Target, a carboxylesterase family protein from an unclassified Streptomyces: MAAVYSPSAYGTPALAWAALNTDRVFACPTLTSDRQLARHTATYAYEFADRQAPGLGYPQSPQLPLGAAHATDLPYLFDLGGRPASFTAAQNRLAAHMIDYWTAFARTGAPDHRNLPHWPQVPARATTPYVQRLDTGPGGIHRVDAAAEHHCRLWPQG

Starting design, a 65-residue minibinder: MEEEFYEEFVKAFEKFAEKNDFEFEEDEDGKVYISSDSNKIKILVFPEKGSLLKLRSEKGVLVFN

Predicted complex (target, then binder):
Amino acid sequence: MAAVYSPSAYGTPALAWAALNTDRVFACPTLTSDRQLARHTATYAYEFADRQAPGLGYPQSPQLPLGAAHATDLPYLFDLGGRPASFTAAQNRLAAHMIDYWTAFARTGAPDHRNLPHWPQVPARATTPYVQRLDTGPGGIHRVDAAAEHHCRLWPQG
Amino acid sequence: MEEEFYEEFVKAFEKFAEKNDFEFEEDEDGKVYISSDSNKIKILVFPEKGSLLKLRSEKGVLVFN
């Protein structure tokens, strides 16, 4: 019997421990916050998943929080002066799609775009809290069950 | 989030708005908005909470997880 946070699932015991803490402290509470927000307004959430994304060229403190590291999606949307690396063709396609979603949201209040996968709202009730996964390649953009991905049934939030 | 990163982000966001034909504004309190004919969004930055940005309008919100 393998534990949910096993080294085989995550590569090493240290990575399994980091994933556990990420799910307990950040991912699952964030999904709860998204659901609470969805009770009051149309809410669209995404999870940026390109593992090959270049790091930011911004100087970092030695203890930069994990959340700041998630800002690796920003170069796909914005020209952040001083960026060192060029994108691959697949990354340029993802960036174009992300810009289309963002601009559609900015114009209409919803991210859906004619030529992109439908982006479902976060449901307000206790059903699957789908979010949009944003990754490169075929099928890289699709909805995911984020609560299952992060094992949130182990981390009840109330 | 460091003040230098915030300033660089706001500058990049202004360029994004211009490139995509949005109006850009920063109000007296330093809050940042972009708008079109039919919608206006506010940029909310939360570097200390693990979620960097939210885009909020009267019609909905888009959240970075």

The site has two adjoining parts. One is a largely hydrophobic helical surface, formed by target L74, F78, I99 and the stretch from W102 to R107, which the binder covers with its first helix and nearby loop and strand residues. The other is an exposed strand edge, target A42 to Y46, which pairs with the binder's last strand through backbone hydrogen bonds.

Nothing here has been assayed; all structures and effects on binding are model predictions. Mutations are always in the binder, and each mutant is built on and compared with the template, the best design so far, initially the starting one.

Introduced into the binder, F22M+V63L gives a predicted affinity that is severely compromised. M22 meets target T103, A106 and R107, as the phenylalanine does. L63 keeps its backbone pairing, but its side chain leaves target A45 for D34, L37 and T43. Leucine may crowd the strand edge, and it suits a sheet less well than valine, though either mutation could be responsible.

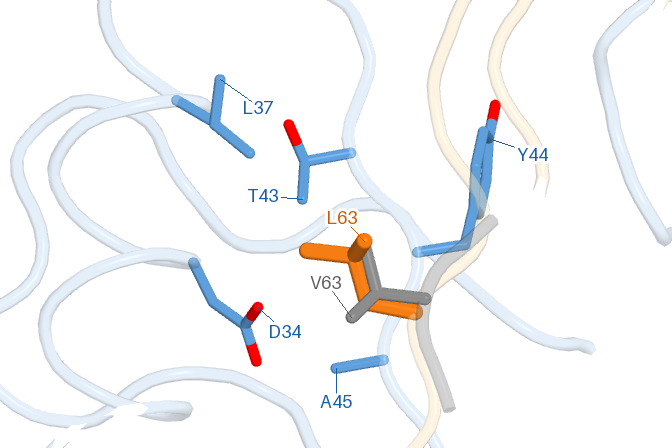
V63L beside target D34, L37, T43 and A45, with the old side chain gray, the new one orange and target residues blue. Throughout, dashed lines are the polar contacts of just the one model drawn; some don't hold up in repeat predictions, and the text doesn't count them.

The E8Q+A12V+S36F+L53F mutant is expected to bind less tightly than the template. V12 adds target L80 to its contact with F78, F36 reaches target R107 and F53 reaches target L74, while Q8 has no steady partner. Binder S38 and N39, however, lose their hydrogen bonds to the target backbone at F105 to R107. The added bulk may unsettle the fit there.

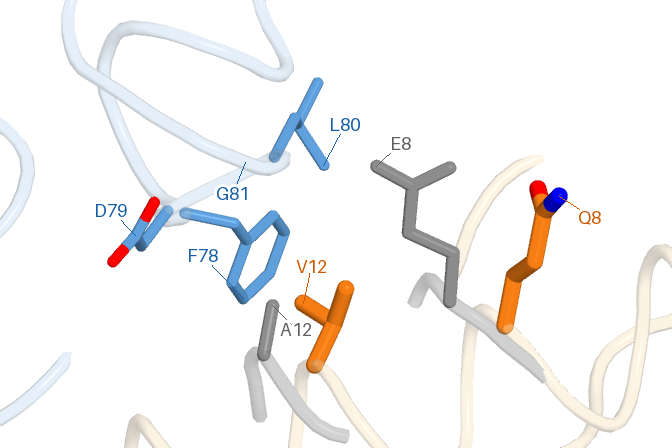
A12V and E8Q near target F78, D79 and L80.

What F5Q+S57A+V61L+L62I does to predicted binding is weaken it. Q5 gives up target Y58. L61 keeps target L37 but loses T41 and T43, and I62 exchanges target W119 for Y44. A57 gains target F105, but that seems small compensation for thinner packing along both the helix and the pairing strand.

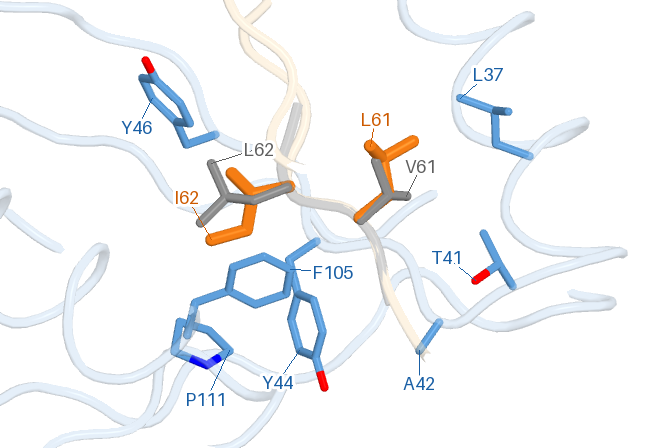
V61L and L62I with target L37, T41, Y44, Y46 and F105.

Against the target, K59Q+L62W makes for a much worse binder in the model. Q59 only brushes target G109, where lysine rests. W62 keeps target Y46, F105 and W119 and adds Y101, W102 and P111, yet binder residues 63 to 65 each lose some packing. Tryptophan may be too large for this aromatic pocket, disturbing the rest of the strand.

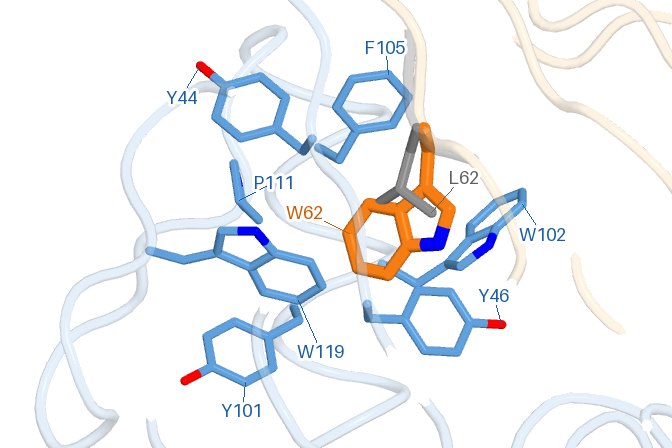
L62W among target Y46, Y101, W102, F105, P111 and W119.

The binder bearing E4D+F16Y+L52Y+G60T is predicted to underperform the template by a wide margin. Y16 hydrogen-bonds to target T103 but loses I99, and a hydroxyl could be costly to bury on so hydrophobic a surface. Y52 gains target H70. T60 puts a side chain against target A42, Y44, F105 and G109, where glycine may have allowed a closer fit. Position 4 stays clear of the target.

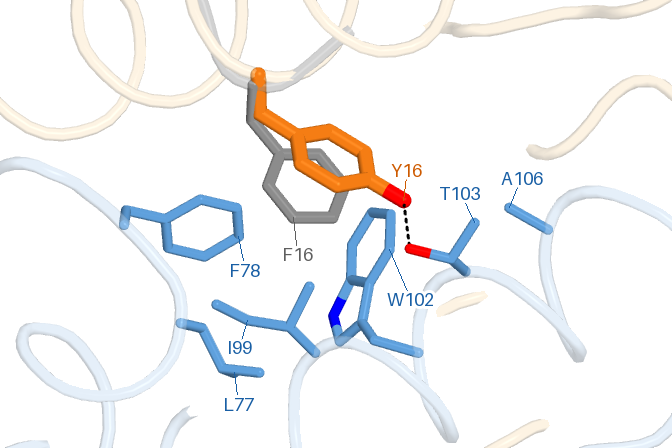
F16Y against target F78, I99, W102 and T103.

In terms of computed binding, E4M+L55M is a step backward from the template. M4 makes no steady contact, and M55 lies on target W102 and F105 just as leucine does. Binder V63 slips off target A45, but the contacts otherwise explain little. Methionine's greater flexibility is one possible cost.

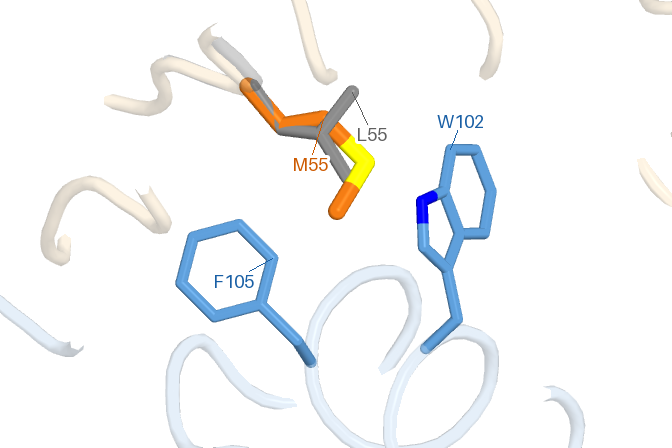
L55M against target W102 and F105.

With F9W+S57D introduced, modelled affinity is compromised. W9 finds no partners beyond target L74 and F78, which phenylalanine already covers. D57 puts a charge where serine grazes the nonpolar target F105, and that touch disappears. Binder S38 and N39 also lose their original hydrogen bonds, with N39 switching to the backbone of target R107.

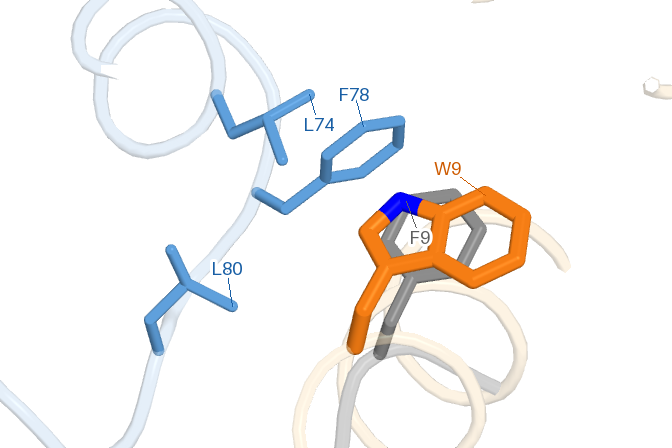
F9W near target L74, F78 and L80.

The E4N+F22M mutant is predicted to bind less tightly than the template. N4 is away from the interface and M22 retains target T103, A106 and R107, so the contacts give no explanation. This second setback involving F22M suggests that a flat ring covers the patch better, although asparagine, a poor helix former, could contribute.

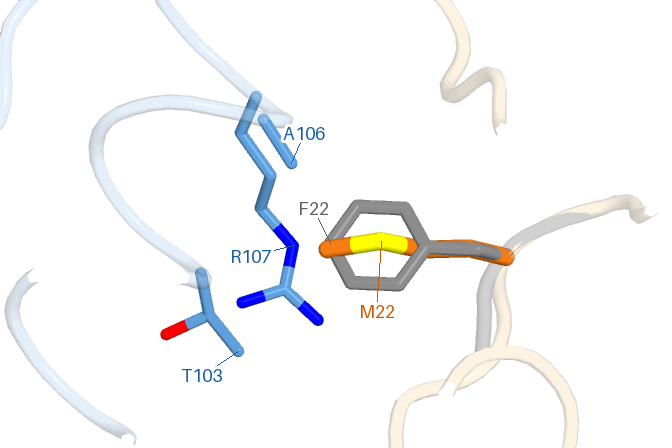
F22M over target T103, A106 and R107.

The computed effect of E8I+F13I on binding is to strengthen it. Where glutamate barely reaches target L80, I8 packs against both L80 and Y58, plausibly extending the helix's hydrophobic face. I13 keeps target F78 and lets go of W102, while binder L52 picks up target H70. The shares of the two mutations cannot be separated, and both enter the template.

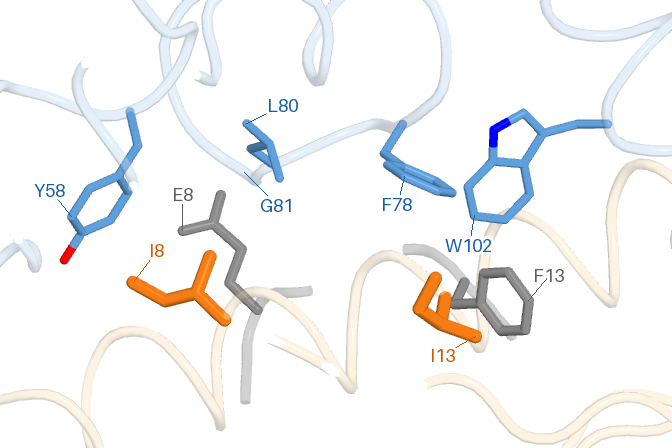
E8I and F13I with target Y58, F78, L80 and W102.

Against the target, N39L+F64P makes for a better predicted binder. L39 gives up asparagine's hydrogen bonds to the backbone of target F105 and A106 and rests on T108, so those bonds are evidently dispensable in this setting. P64 keeps target Y46, by now the phenylalanine's only steady partner. Binder L53 gains target L74 and binder L62 gains target W102, perhaps because the smaller proline lets them settle closer. Both mutations are carried forward.

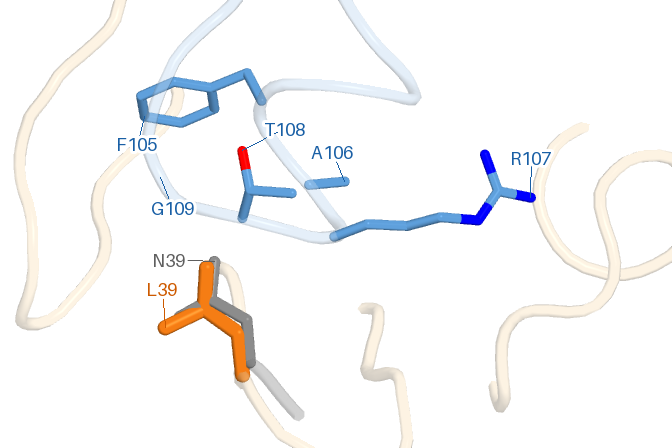
N39L beside the target stretch from F105 to G109.

The binder bearing M1G+E2S+I41V+V45L outperforms the template in the prediction. G1 and S2 make no steady contact, V41 keeps target A106 but loses F105, and L45 only grazes target L74. Binder A12 also eases away from target F78. These contacts do not account for the gain, which may arise within the binder's own fold. All four mutations join the template.

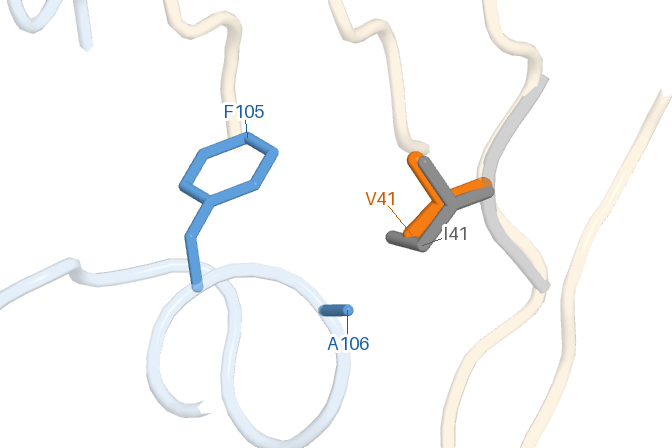
I41V next to target F105 and A106.

In terms of expected binding, S36Y+N65A is neither a gain nor a loss. Y36 lies against target R107, while binder L39 loses that contact, so one may simply replace the other. A65 drops target T30 but retains V131 and the backbone pairing with Y46, which may matter more than its side chain. The template stays as it is.

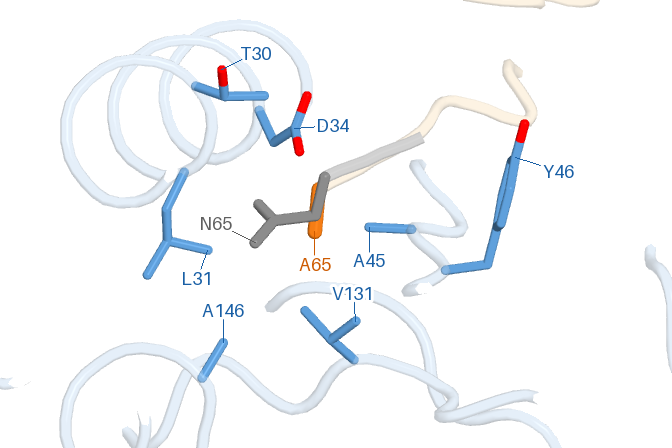
N65A near target T30, Y46 and V131.

Introduced into the binder, A12P+F16K leaves predicted affinity badly compromised. The model cannot place this mutant on the target with confidence, so any explanation rests on the template. There, binder F16 covers target F78, I99 and T103, a poor environment for a charged lysine. Proline at 12 also removes a backbone hydrogen-bond donor from the middle of the helix.

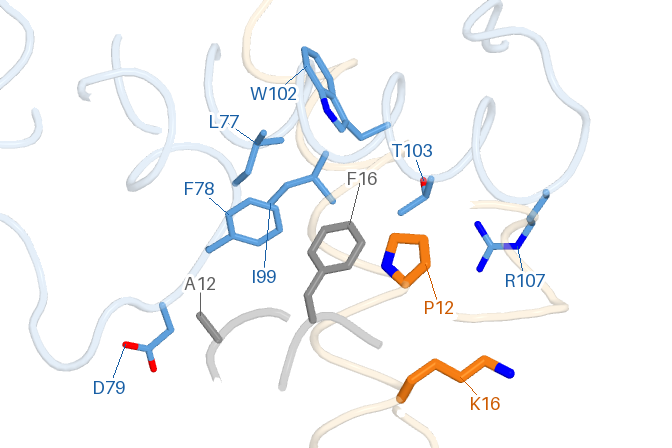
F16K and A12P, laid onto the template's pose, near target F78, D79, I99 and T103.

The L52V+L62G mutant is expected to bind far less tightly than the template. V52 no longer reaches target H70. G62 abandons leucine's packing on target Y46, W102, F105 and W119, keeping only faint contact with Y44 and F105. An emptied pocket and a floppier pairing strand are likely causes, although the two mutations are not tested apart.

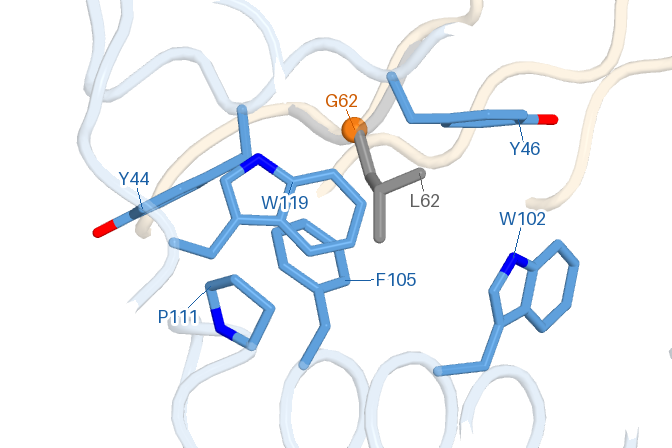
L62G among target Y44, Y46, W102, F105 and W119.

What F9I+I13Y+S51F+L62W does to modelled binding is weaken it. I9 trades target F78 for L74, Y13 stays on target F78, and F51 loses serine's contact with target A71. W62 keeps all of leucine's partners and adds target Y101. For a second time, extra contact from tryptophan here comes with a poorer result, consistent with an overfilled pocket.

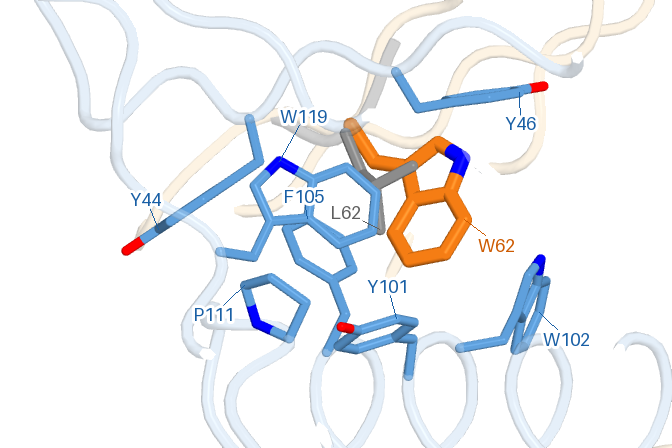
L62W with target Y46, Y101, W102, F105 and W119.

Against the target, L39W+G60I+L62M+V63L makes for a far worse binder by prediction, and the pose shifts. W39 hydrogen-bonds to the backbone of target T108. I60 now lies on target W102 and F105, while M62 leaves target Y46, W102 and W119, keeping F105 and reaching G109. L63 loses all steady contact, including its backbone pairing with target Y44 and Y46. A bulky residue at 60 may compete for the pocket and pull the strand out of register.

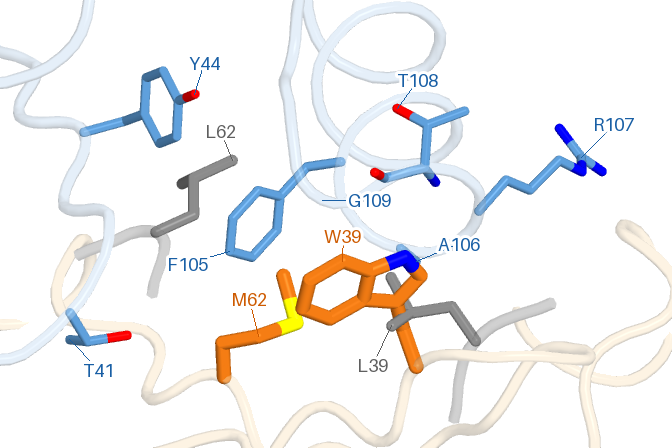
L39W and L62M near target Y44, F105, T108 and G109.

The binder bearing F9L+V63T is computed to perform like the template, and is not carried forward. T63 preserves both the pairing with target Y44 and Y46 and the packing on A45, probably because threonine shares valine's size and beta-branched shape. L9 loses target F78, but binder A12 regains it, which may offset the loss.

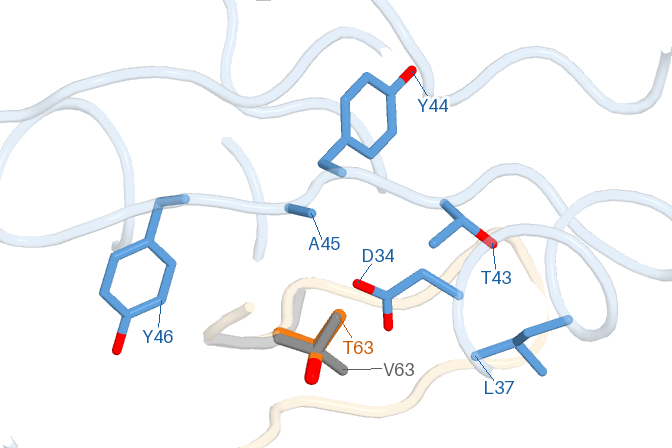
V63T along target Y44, A45 and Y46.

In terms of predicted binding, I8Q+A12P+V63F+N65W is a step backward. Q8 barely holds on to target L80, and binder K15 loses its salt bridge to target D79. P12 sits against target D79 and L80, so proline here permits a pose, casting more suspicion on F16K in the earlier mutant. F63 swaps target A45 for D34, L37 and T43, as leucine did in the first mutant. W65 spreads onto target A27, L31, E47, A146 and H150, but the added surface does not rescue the combination.

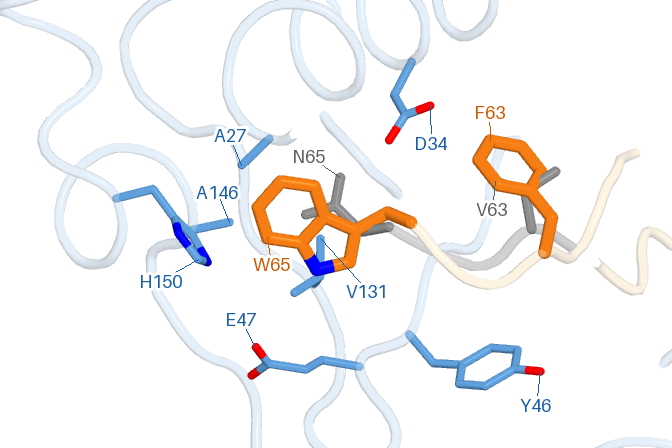
N65W and V63F with target A27, D34, Y46, E47, V131, A146 and H150.

The best design overall carries M1G+E2S+E8I+F13I+N39L+I41V+V45L+F64P. It is predicted to bind far better than the starting design, with a confidently modelled interface.

Its sequence: GSEEFYEIFVKAIEKFAEKNDFEFEEDEDGKVYISSDSLKVKILLFPEKGSLLKLRSEKGVLVPN

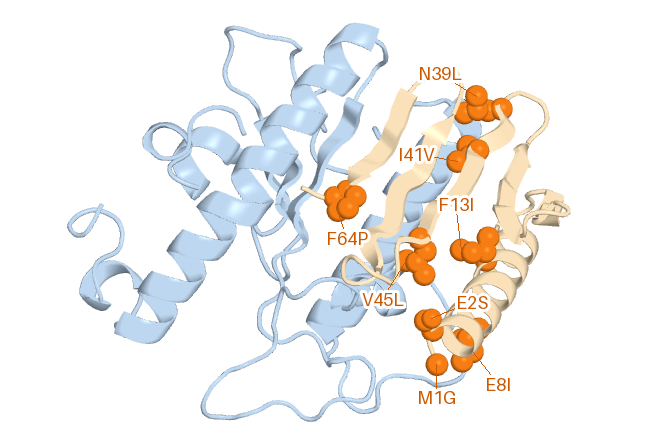
The whole final complex, with the target pale blue, the binder pale orange and side chains that differ from the start as orange spheres.

The predictions favor, first, a binder strand at positions 61 to 65 paired with target A42, Y44 and Y46. They prefer valine at 61 and a small beta-branched residue, valine or threonine, at 63 over target A45. Leucine suits position 62, in the pocket of target Y46, W102, F105 and W119, with glycine at 60 leaving it room. Proline is accommodated at 64, and position 65 can be as small as alanine.

On the helical surface, they favor hydrophobic side chains: binder F5 on target L56 and L74, I8 on target L80, F9 and I13 on target F78, and L55 on target W102 and F105. Phenylalanine is preferred at 16, over target F78, I99 and T103, and at 22, over target T103, A106 and R107, with binder L39 and V41 packing alongside. The polar links come from binder K15 to target D79, and from binder N20 and S38 to target R107.

The predictions argue against polar or charged residues at 16, methionine at 22, a much larger or smaller residue at 62, bulk at 60 or 63, and proline within the helix. Every mutation was tested alongside others, so these preferences remain inferences. Across them, an intact strand pairing and closely fitting side chains appear to matter more than added contact from large ones.